Side-chain variants of a minibinder against HRI1

The target is the protein HRI1 from Sordariomycetes.

Target sequence: MSTIKTSVVLEAGPNTDIWKKPPTTNIWTAPISHTSSGLLKNFKSARVTFWADWTERYDQGGLLLVPKRRSSAHVSPPEKWIKTGVEYYLNRPQLSTVSTDRFADWSVAPLTLTENEPEPAKVGGVTIEIAREGDEHGKSFWVYRLVLDANGGVAERIPLREICWVLADEDEAGGEEWLLDVSPLVARPEKNATGSLKVDFKTFEVQWQS

Starting minibinder, 64 residues: SETEKIIYVTQFKDKNGKTKYKFEIIVETTDGGKKSTKRKIVAIVSDEEEAQALFQELERLIQQ

Predicted starting complex, target first:
Amino acid sequence: MSTIKTSVVLEAGPNTDIWKKPPTTNIWTAPISHTSSGLLKNFKSARVTFWADWTERYDQGGLLLVPKRRSSAHVSPPEKWIKTGVEYYLNRPQLSTVSTDRFADWSVAPLTLTENEPEPAKVGGVTIEIAREGDEHGKSFWVYRLVLDANGGVAERIPLREICWVLADEDEAGGEEWLLDVSPLVARPEKNATGSLKVDFKTFEVQWQS
Amino acid sequence: SETEKIIYVTQFKDKNGKTKYKFEIIVETTDGGKKSTKRKIVAIVSDEEEAQALFQELERLIQQ
């Protein structure tokens, strides 16, 4: 088993996004760095703990996952992707997941504040995990919000979304055809913003099986 | 026993305020629930493009 851990501040300038919507929208302008890559079959999990001053409509921070065929890995924009984390929407930071098999399929949920997390934009952040899961019905990715205790242990694991299509063909060519790229997500879609979004990734972590 | 290999990248500012990237390799071995750790700083770089290239190279080396 191998693990990638990164602690970094990443920036996204104005007019940056990842979005795919009919009839013709296909935006791939978010800056991408610190990508961890491997065979899709070897992916176990990815986790980020991050915060930012969320101020502009559609400000984003979290995880970006890009499954791709080895035979067409050069295609840009990628055909399929998942982004998950926090998105500033309706003047609130919200839990956000977009699953794109052909077009974007977006879900949002309220980011519930507790006495220990009064404002995500002003406190130590949000933890999001995406992990390989299986049960009697099959395999998928699950997205969770993790609530961490004072020691960094997981006090609560809140399910947000299941994504099944990502693993549908993972066994193609004995598991050698499908790759996965995992990156921290940063984006600031507002074109008229006067500055960059800075997202402090206290931890960006990816676990691969060997 | 189980072995975990960790690439740990830390962004920091030096005494002059210049942004740098510290690269560490951590090998953790768990044997019967007992954990042992070996840690080594393998590079400190200041250029972000160099840091990203080094990250990808180290990732290839630890993935088998």

Every structure and outcome described here comes from computed predictions of the interface, and none from measured affinity.

The starting design is the first template, the design against which a variant is judged. Mutating it with E48T and Q63N, both in the binder's helix, is predicted to be damaging. E48 has no steady contact with the target, whereas Q63 hydrogen-bonds to the backbone of target S37. The shorter asparagine may fall short of that backbone, but the variant cannot be placed reliably on the target, so its contacts are unknown.

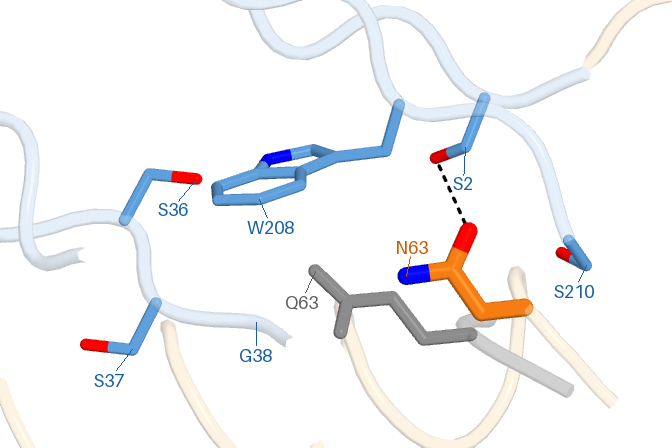
Q63N near target S36, S37 and W208, with the old side chain in gray, the new one in orange and target residues in blue. Here and below, any dashes link polar atoms that lie close in one sampled model; only those that persist from model to model count as bonds in the text.

Pairing the helix mutations E59L and Q63Y is predicted to diminish binding. In the template, E59 lies against target I4 and S36 and hydrogen-bonds to S36 and the backbone of S37. Leucine has no side-chain group able to make those bonds, a plausible cost, although the variant's binding mode is uncertain and the tyrosine may also contribute.

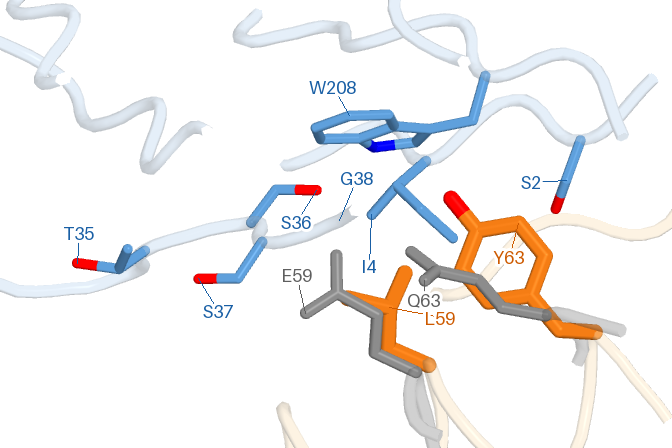
E59L and Q63Y beside target I4, S36, S37 and W208.

With E48S as its partner, Q63Y gives a predicted loss of binding. No dependable model of this complex emerges. Since E48 has no regular partner on the target, suspicion falls on replacing the flexible amide that reaches target S37 with a bulky ring, but neither mutation is tested alone.

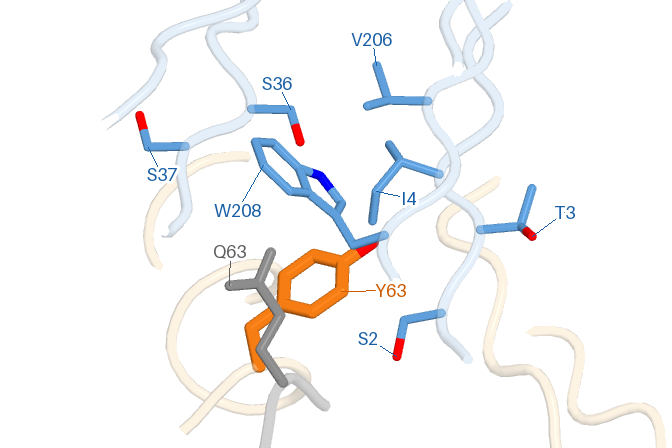
Q63Y among target I4, S37, V206 and W208.

The helix variant Q52S with I62L is predicted to be damaging. Binder Q52 rests against target S33, and I62 against target S2. A shorter side chain at one site and altered branching at the other could loosen these contacts, though the modelled arrangement is too doubtful to show it.

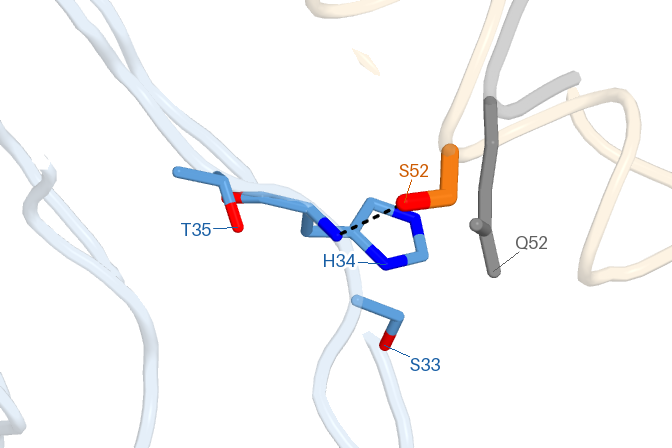
Q52S next to target S33, H34 and T35.

E4D, in the binder's first strand, and F55Y, in its helix, together diminish predicted binding. E4 hydrogen-bonds to target T3, and F55 sits against target I4 and H34. Aspartate shortens the reach of the acid, while tyrosine brings a hydroxyl into a partly nonpolar site. Without a trustworthy structure for the variant, either explanation remains open.

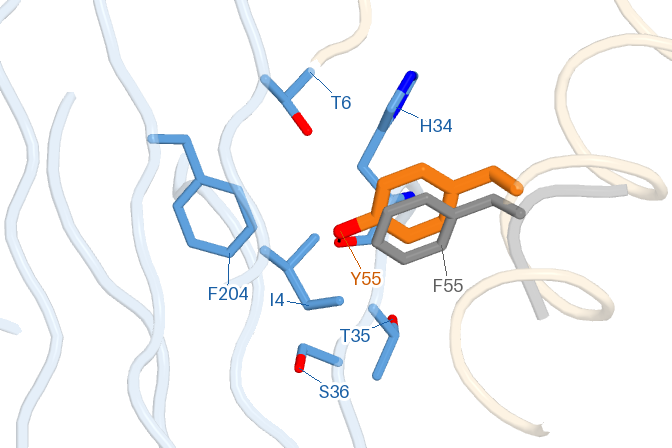
F55Y with target I4, T6, H34 and F204.

Combining I6W in the strand with E59L in the helix is predicted to be damaging. I6 contacts target K5 in the template, and the positions of the new side chains are unresolved. Both variants containing E59L fare poorly, consistent with a need for hydrogen bonding near target S36, but each also introduces a large aromatic residue.

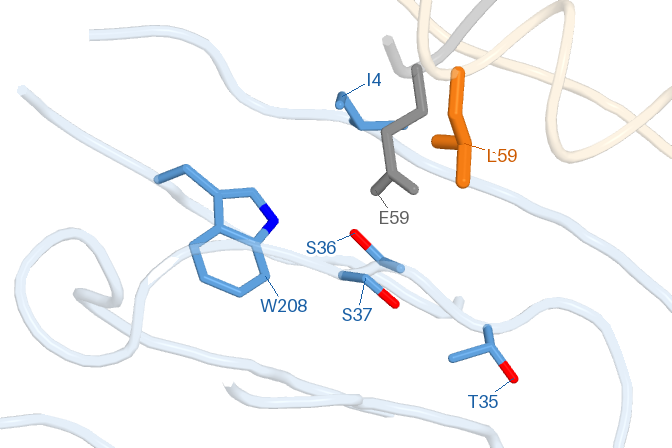
E59L facing target I4, T35, S36 and S37.

The single strand mutation V9M is predicted to boost binding greatly. Valine contributes backbone hydrogen bonds to target K5 and S7, part of the pairing between binder and target strands. Methionine preserves these and adds side-chain packing against target V8 and H34. Its longer, flexible chain appears to fill space that valine cannot reach. Nearby, binder I6 shifts from target K5 to T3, and binder Y8 gains contact with target T6. This variant becomes the template.

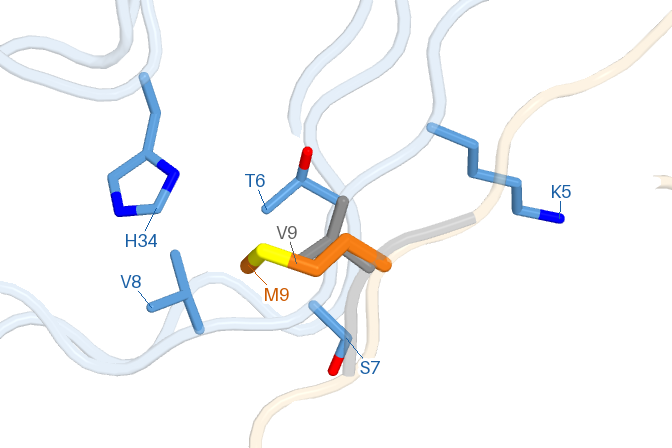
V9M beside target K5 to V8 and H34.

The strand mutations T3V and M9S are predicted to be severely damaging. Binder position 3, previously just grazing target M1, now forms a backbone hydrogen bond with it. S9 keeps the strand pairing and touches target T6 but gives up V8 and H34, while binder Y8 loses its own contact with T6. The likely reading is that added backbone bonding cannot make up for the methionine's packing.

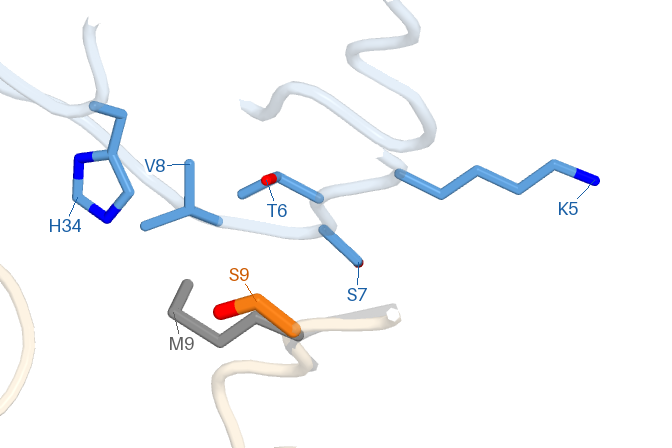
M9S with target T6, V8 and H34.

T3S alone is predicted to be tolerated, with no appreciable change. Serine, like threonine, only brushes target M1, so the lost methyl group seems to matter little at this end of the binder's strand. The template retains threonine.

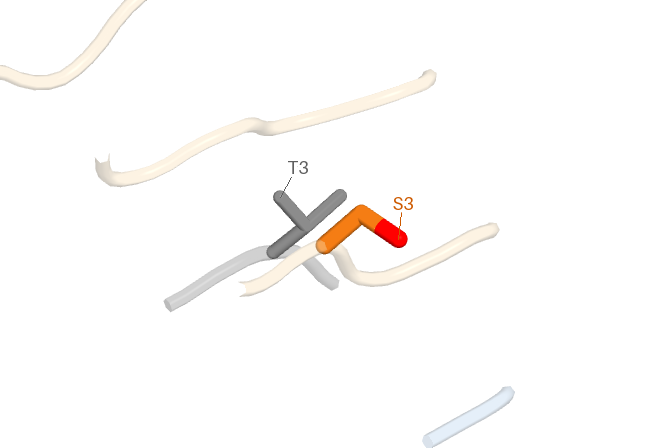
T3S in the binder, with no target residue close enough to be drawn.

Q11Y in the strand and F55H in the helix are jointly predicted to diminish binding. Q11 pairs with the backbone of target S7, leans on V8 and hydrogen-bonds to the backbone of target V9. Tyrosine lies along the same residues without those bonds. H55 still meets target I4, though with a more polar ring, and binder T3 gains a backbone bond to target M1. The bonds lost at position 11 offer the most visible explanation, but the histidine may share the blame.

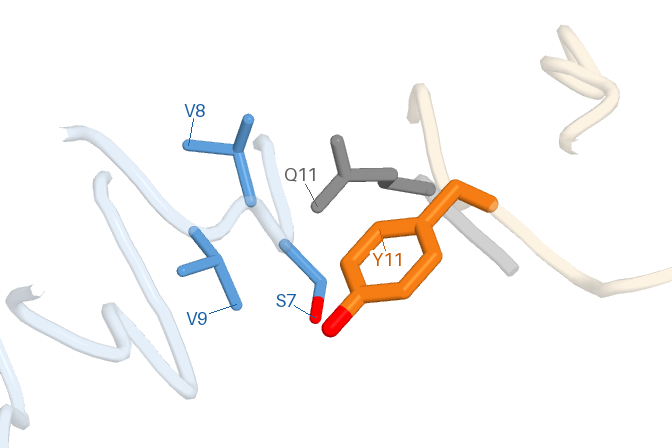
Q11Y alongside target S7, V8 and V9.

For M9Q with F55I, the prediction is a steep fall in binding. In the template, M9 packs against target V8 and H34, and F55 against target I4. Glutamine is about as long as methionine but polar, and isoleucine lacks the broad face of phenylalanine. Nonpolar packing probably suffers, although the variant finds no convincing position on the target.

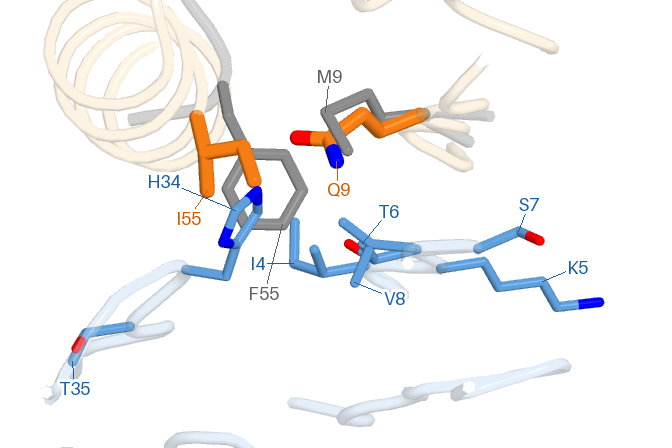
M9Q and F55I near target I4, V8 and H34.

The strand pair K5F and Y8M leaves predicted binding essentially unchanged. Binder position 5 bonds to target M1 and T3 through its backbone, which phenylalanine does just as lysine does. M8 keeps contact with target K5 but not T6, and binder I6 regains target K5. Both mutations appear tolerated together, and neither is carried forward.

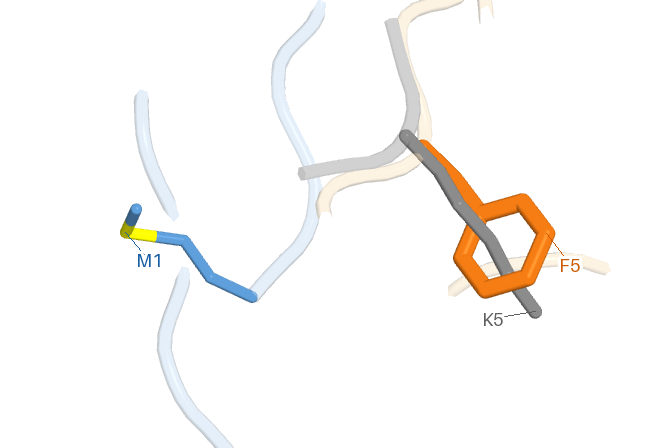
K5F next to target M1.

M9K together with E48M is predicted to be highly damaging. E48 makes only glancing contact with target H34, so the lysine is the likelier cause: it would put a charge where methionine lies against target V8 and H34. The complex is too poorly defined to confirm this.

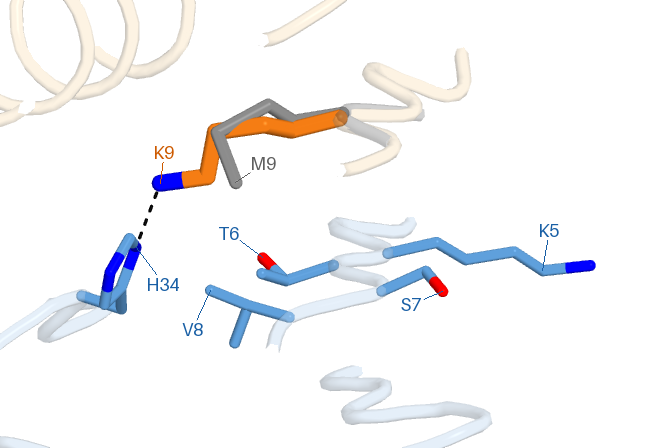
M9K in the vicinity of target S7, V8 and H34.

The adjacent strand mutations M9Y and T10S sharply diminish predicted binding. T10 scarcely reaches target S7 in the template, and no reliable contacts can be assigned after mutation. A rigid tyrosine ring may fit poorly where methionine can bend toward target V8 and H34, suggesting that bulk alone is insufficient at position 9.

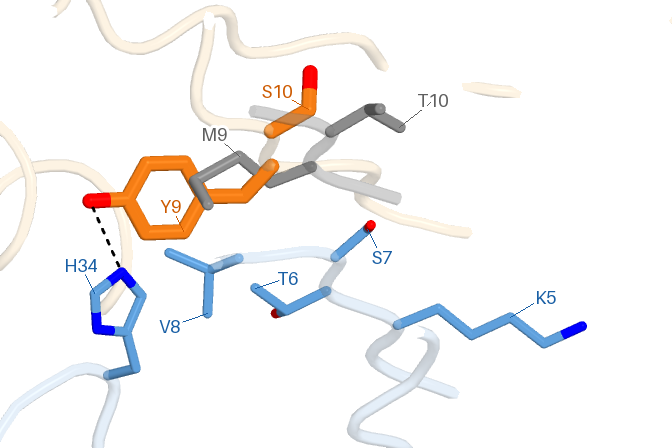
M9Y and T10S opposite target K5 to V8 and H34.

I7L in the strand with E59Q in the helix is predicted to be advantageous. Leucine, like isoleucine, makes backbone bonds to target T3 and K5 and packs against I4. Q59 preserves the glutamate's contacts and adds a hydrogen bond to the backbone of target T35, plausibly because an amide can donate to a carbonyl where a carboxylate cannot. Binder Q52 also gains a hydrogen bond to target H34, Q56 to the backbone of target T35, and binder T3 to the backbone of target M1. The credit cannot be divided, and both mutations enter the template.

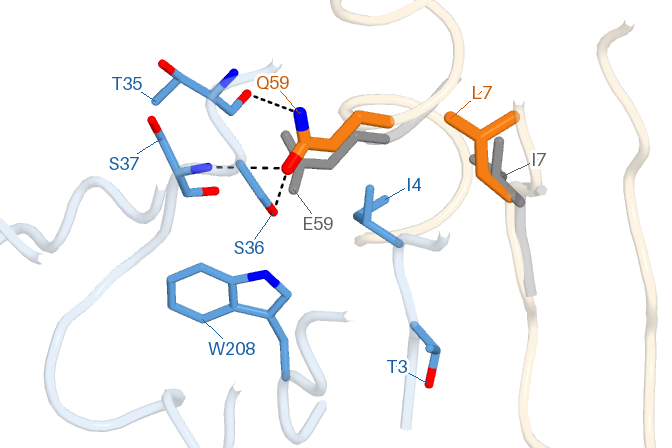
E59Q and I7L with target T3, I4 and T35 to S37.

A variant carrying E4N in the strand and Q63L near the helix end is predicted to boost binding. N4 touches target M1 and hydrogen-bonds to target T3, as glutamate does. L63 exchanges a bond to the backbone of target S37 for packing against target I4 and W208. Binder Y8 gains packing and a hydrogen bond with target S7, I62 switches from packing against target S2 to bonding with it through its own backbone, and Q59 loses its bond to target S37. Covering nonpolar surface may outweigh the lost bonds, although the leucine is not tested alone. The template takes on both mutations.

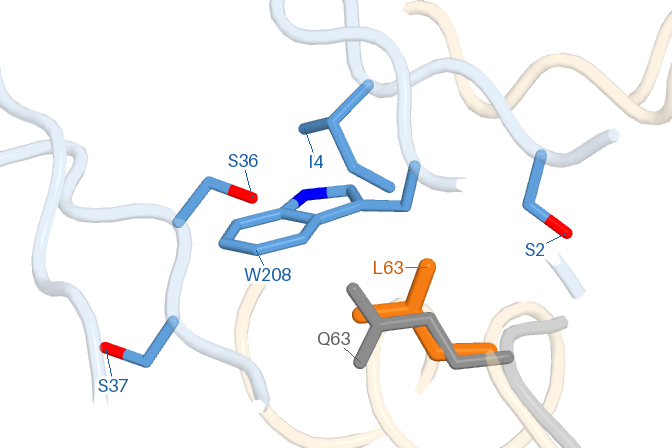
Q63L beside target I4, S37 and W208.

The strand mutation L7H is predicted to be strongly damaging. Histidine maintains the backbone bonds to target T3 and K5 but loses the leucine's packing against target I4. Binder Q59 recovers its bond to target S37 and I62 its packing against target S2, without making up the difference. As a single mutation, this is good evidence that position 7 needs a nonpolar side chain as well as a paired backbone. Leucine stays.

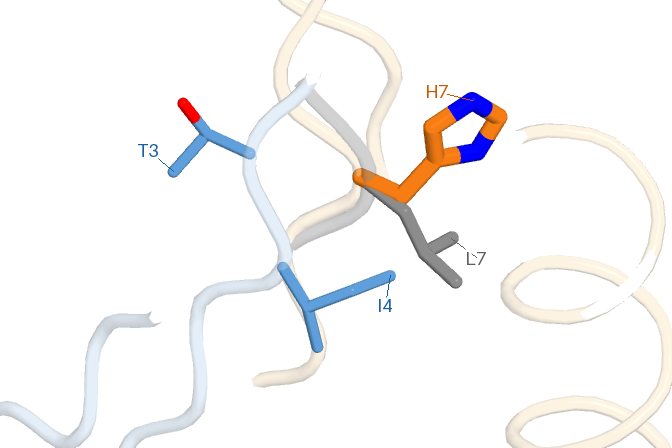
L7H next to target T3 and I4.

The best design of the series carries E4N, I7L, V9M, E59Q and Q63L. It is predicted to bind far better than the starting design, and its interface is modelled with confidence.

Final sequence: SETNKILYMTQFKDKNGKTKYKFEIIVETTDGGKKSTKRKIVAIVSDEEEAQALFQELQRLILQ

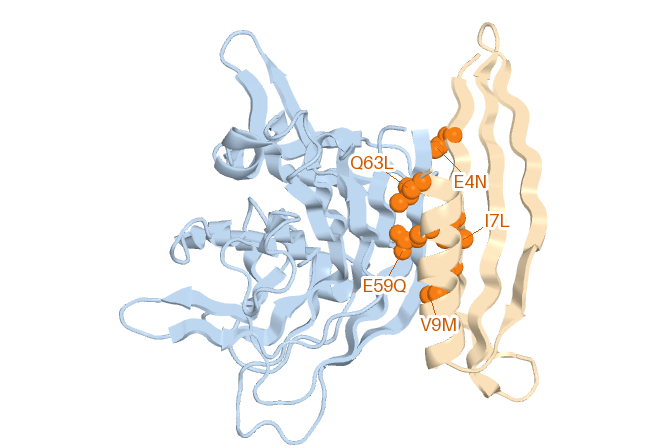
The whole final complex, with the target in pale blue, the binder in pale orange and side chains that differ from the start as orange spheres.

The predictions favor a binder whose strand, from position 3 to 11, pairs with the backbone of target M1 to S7, while its helix covers target I4 and the loop around H34 to S36. The clearest preferences are for a long, flexible, nonpolar methionine at position 9, reaching target H34, and an aliphatic residue at position 7, against target I4. Binder F55 and L63 complete the packing around I4, with L63 extending to target W208. Glutamine suits position 11, by the backbone of target V9, and position 59, by target T35 and S36, supported by binder Q52 and Q56. These latter preferences rest on paired mutations and modelled contacts, so they are less certain.

Positions 3 and 5, which act through the backbone, appear to allow some variation, as does position 8. The predictions disfavor histidine at position 7 and variants with a small, polar, charged or aromatic residue at position 9. More tentatively, they argue against giving up hydrogen bonds at positions 11 and 59, or placing tyrosine or asparagine at position 63.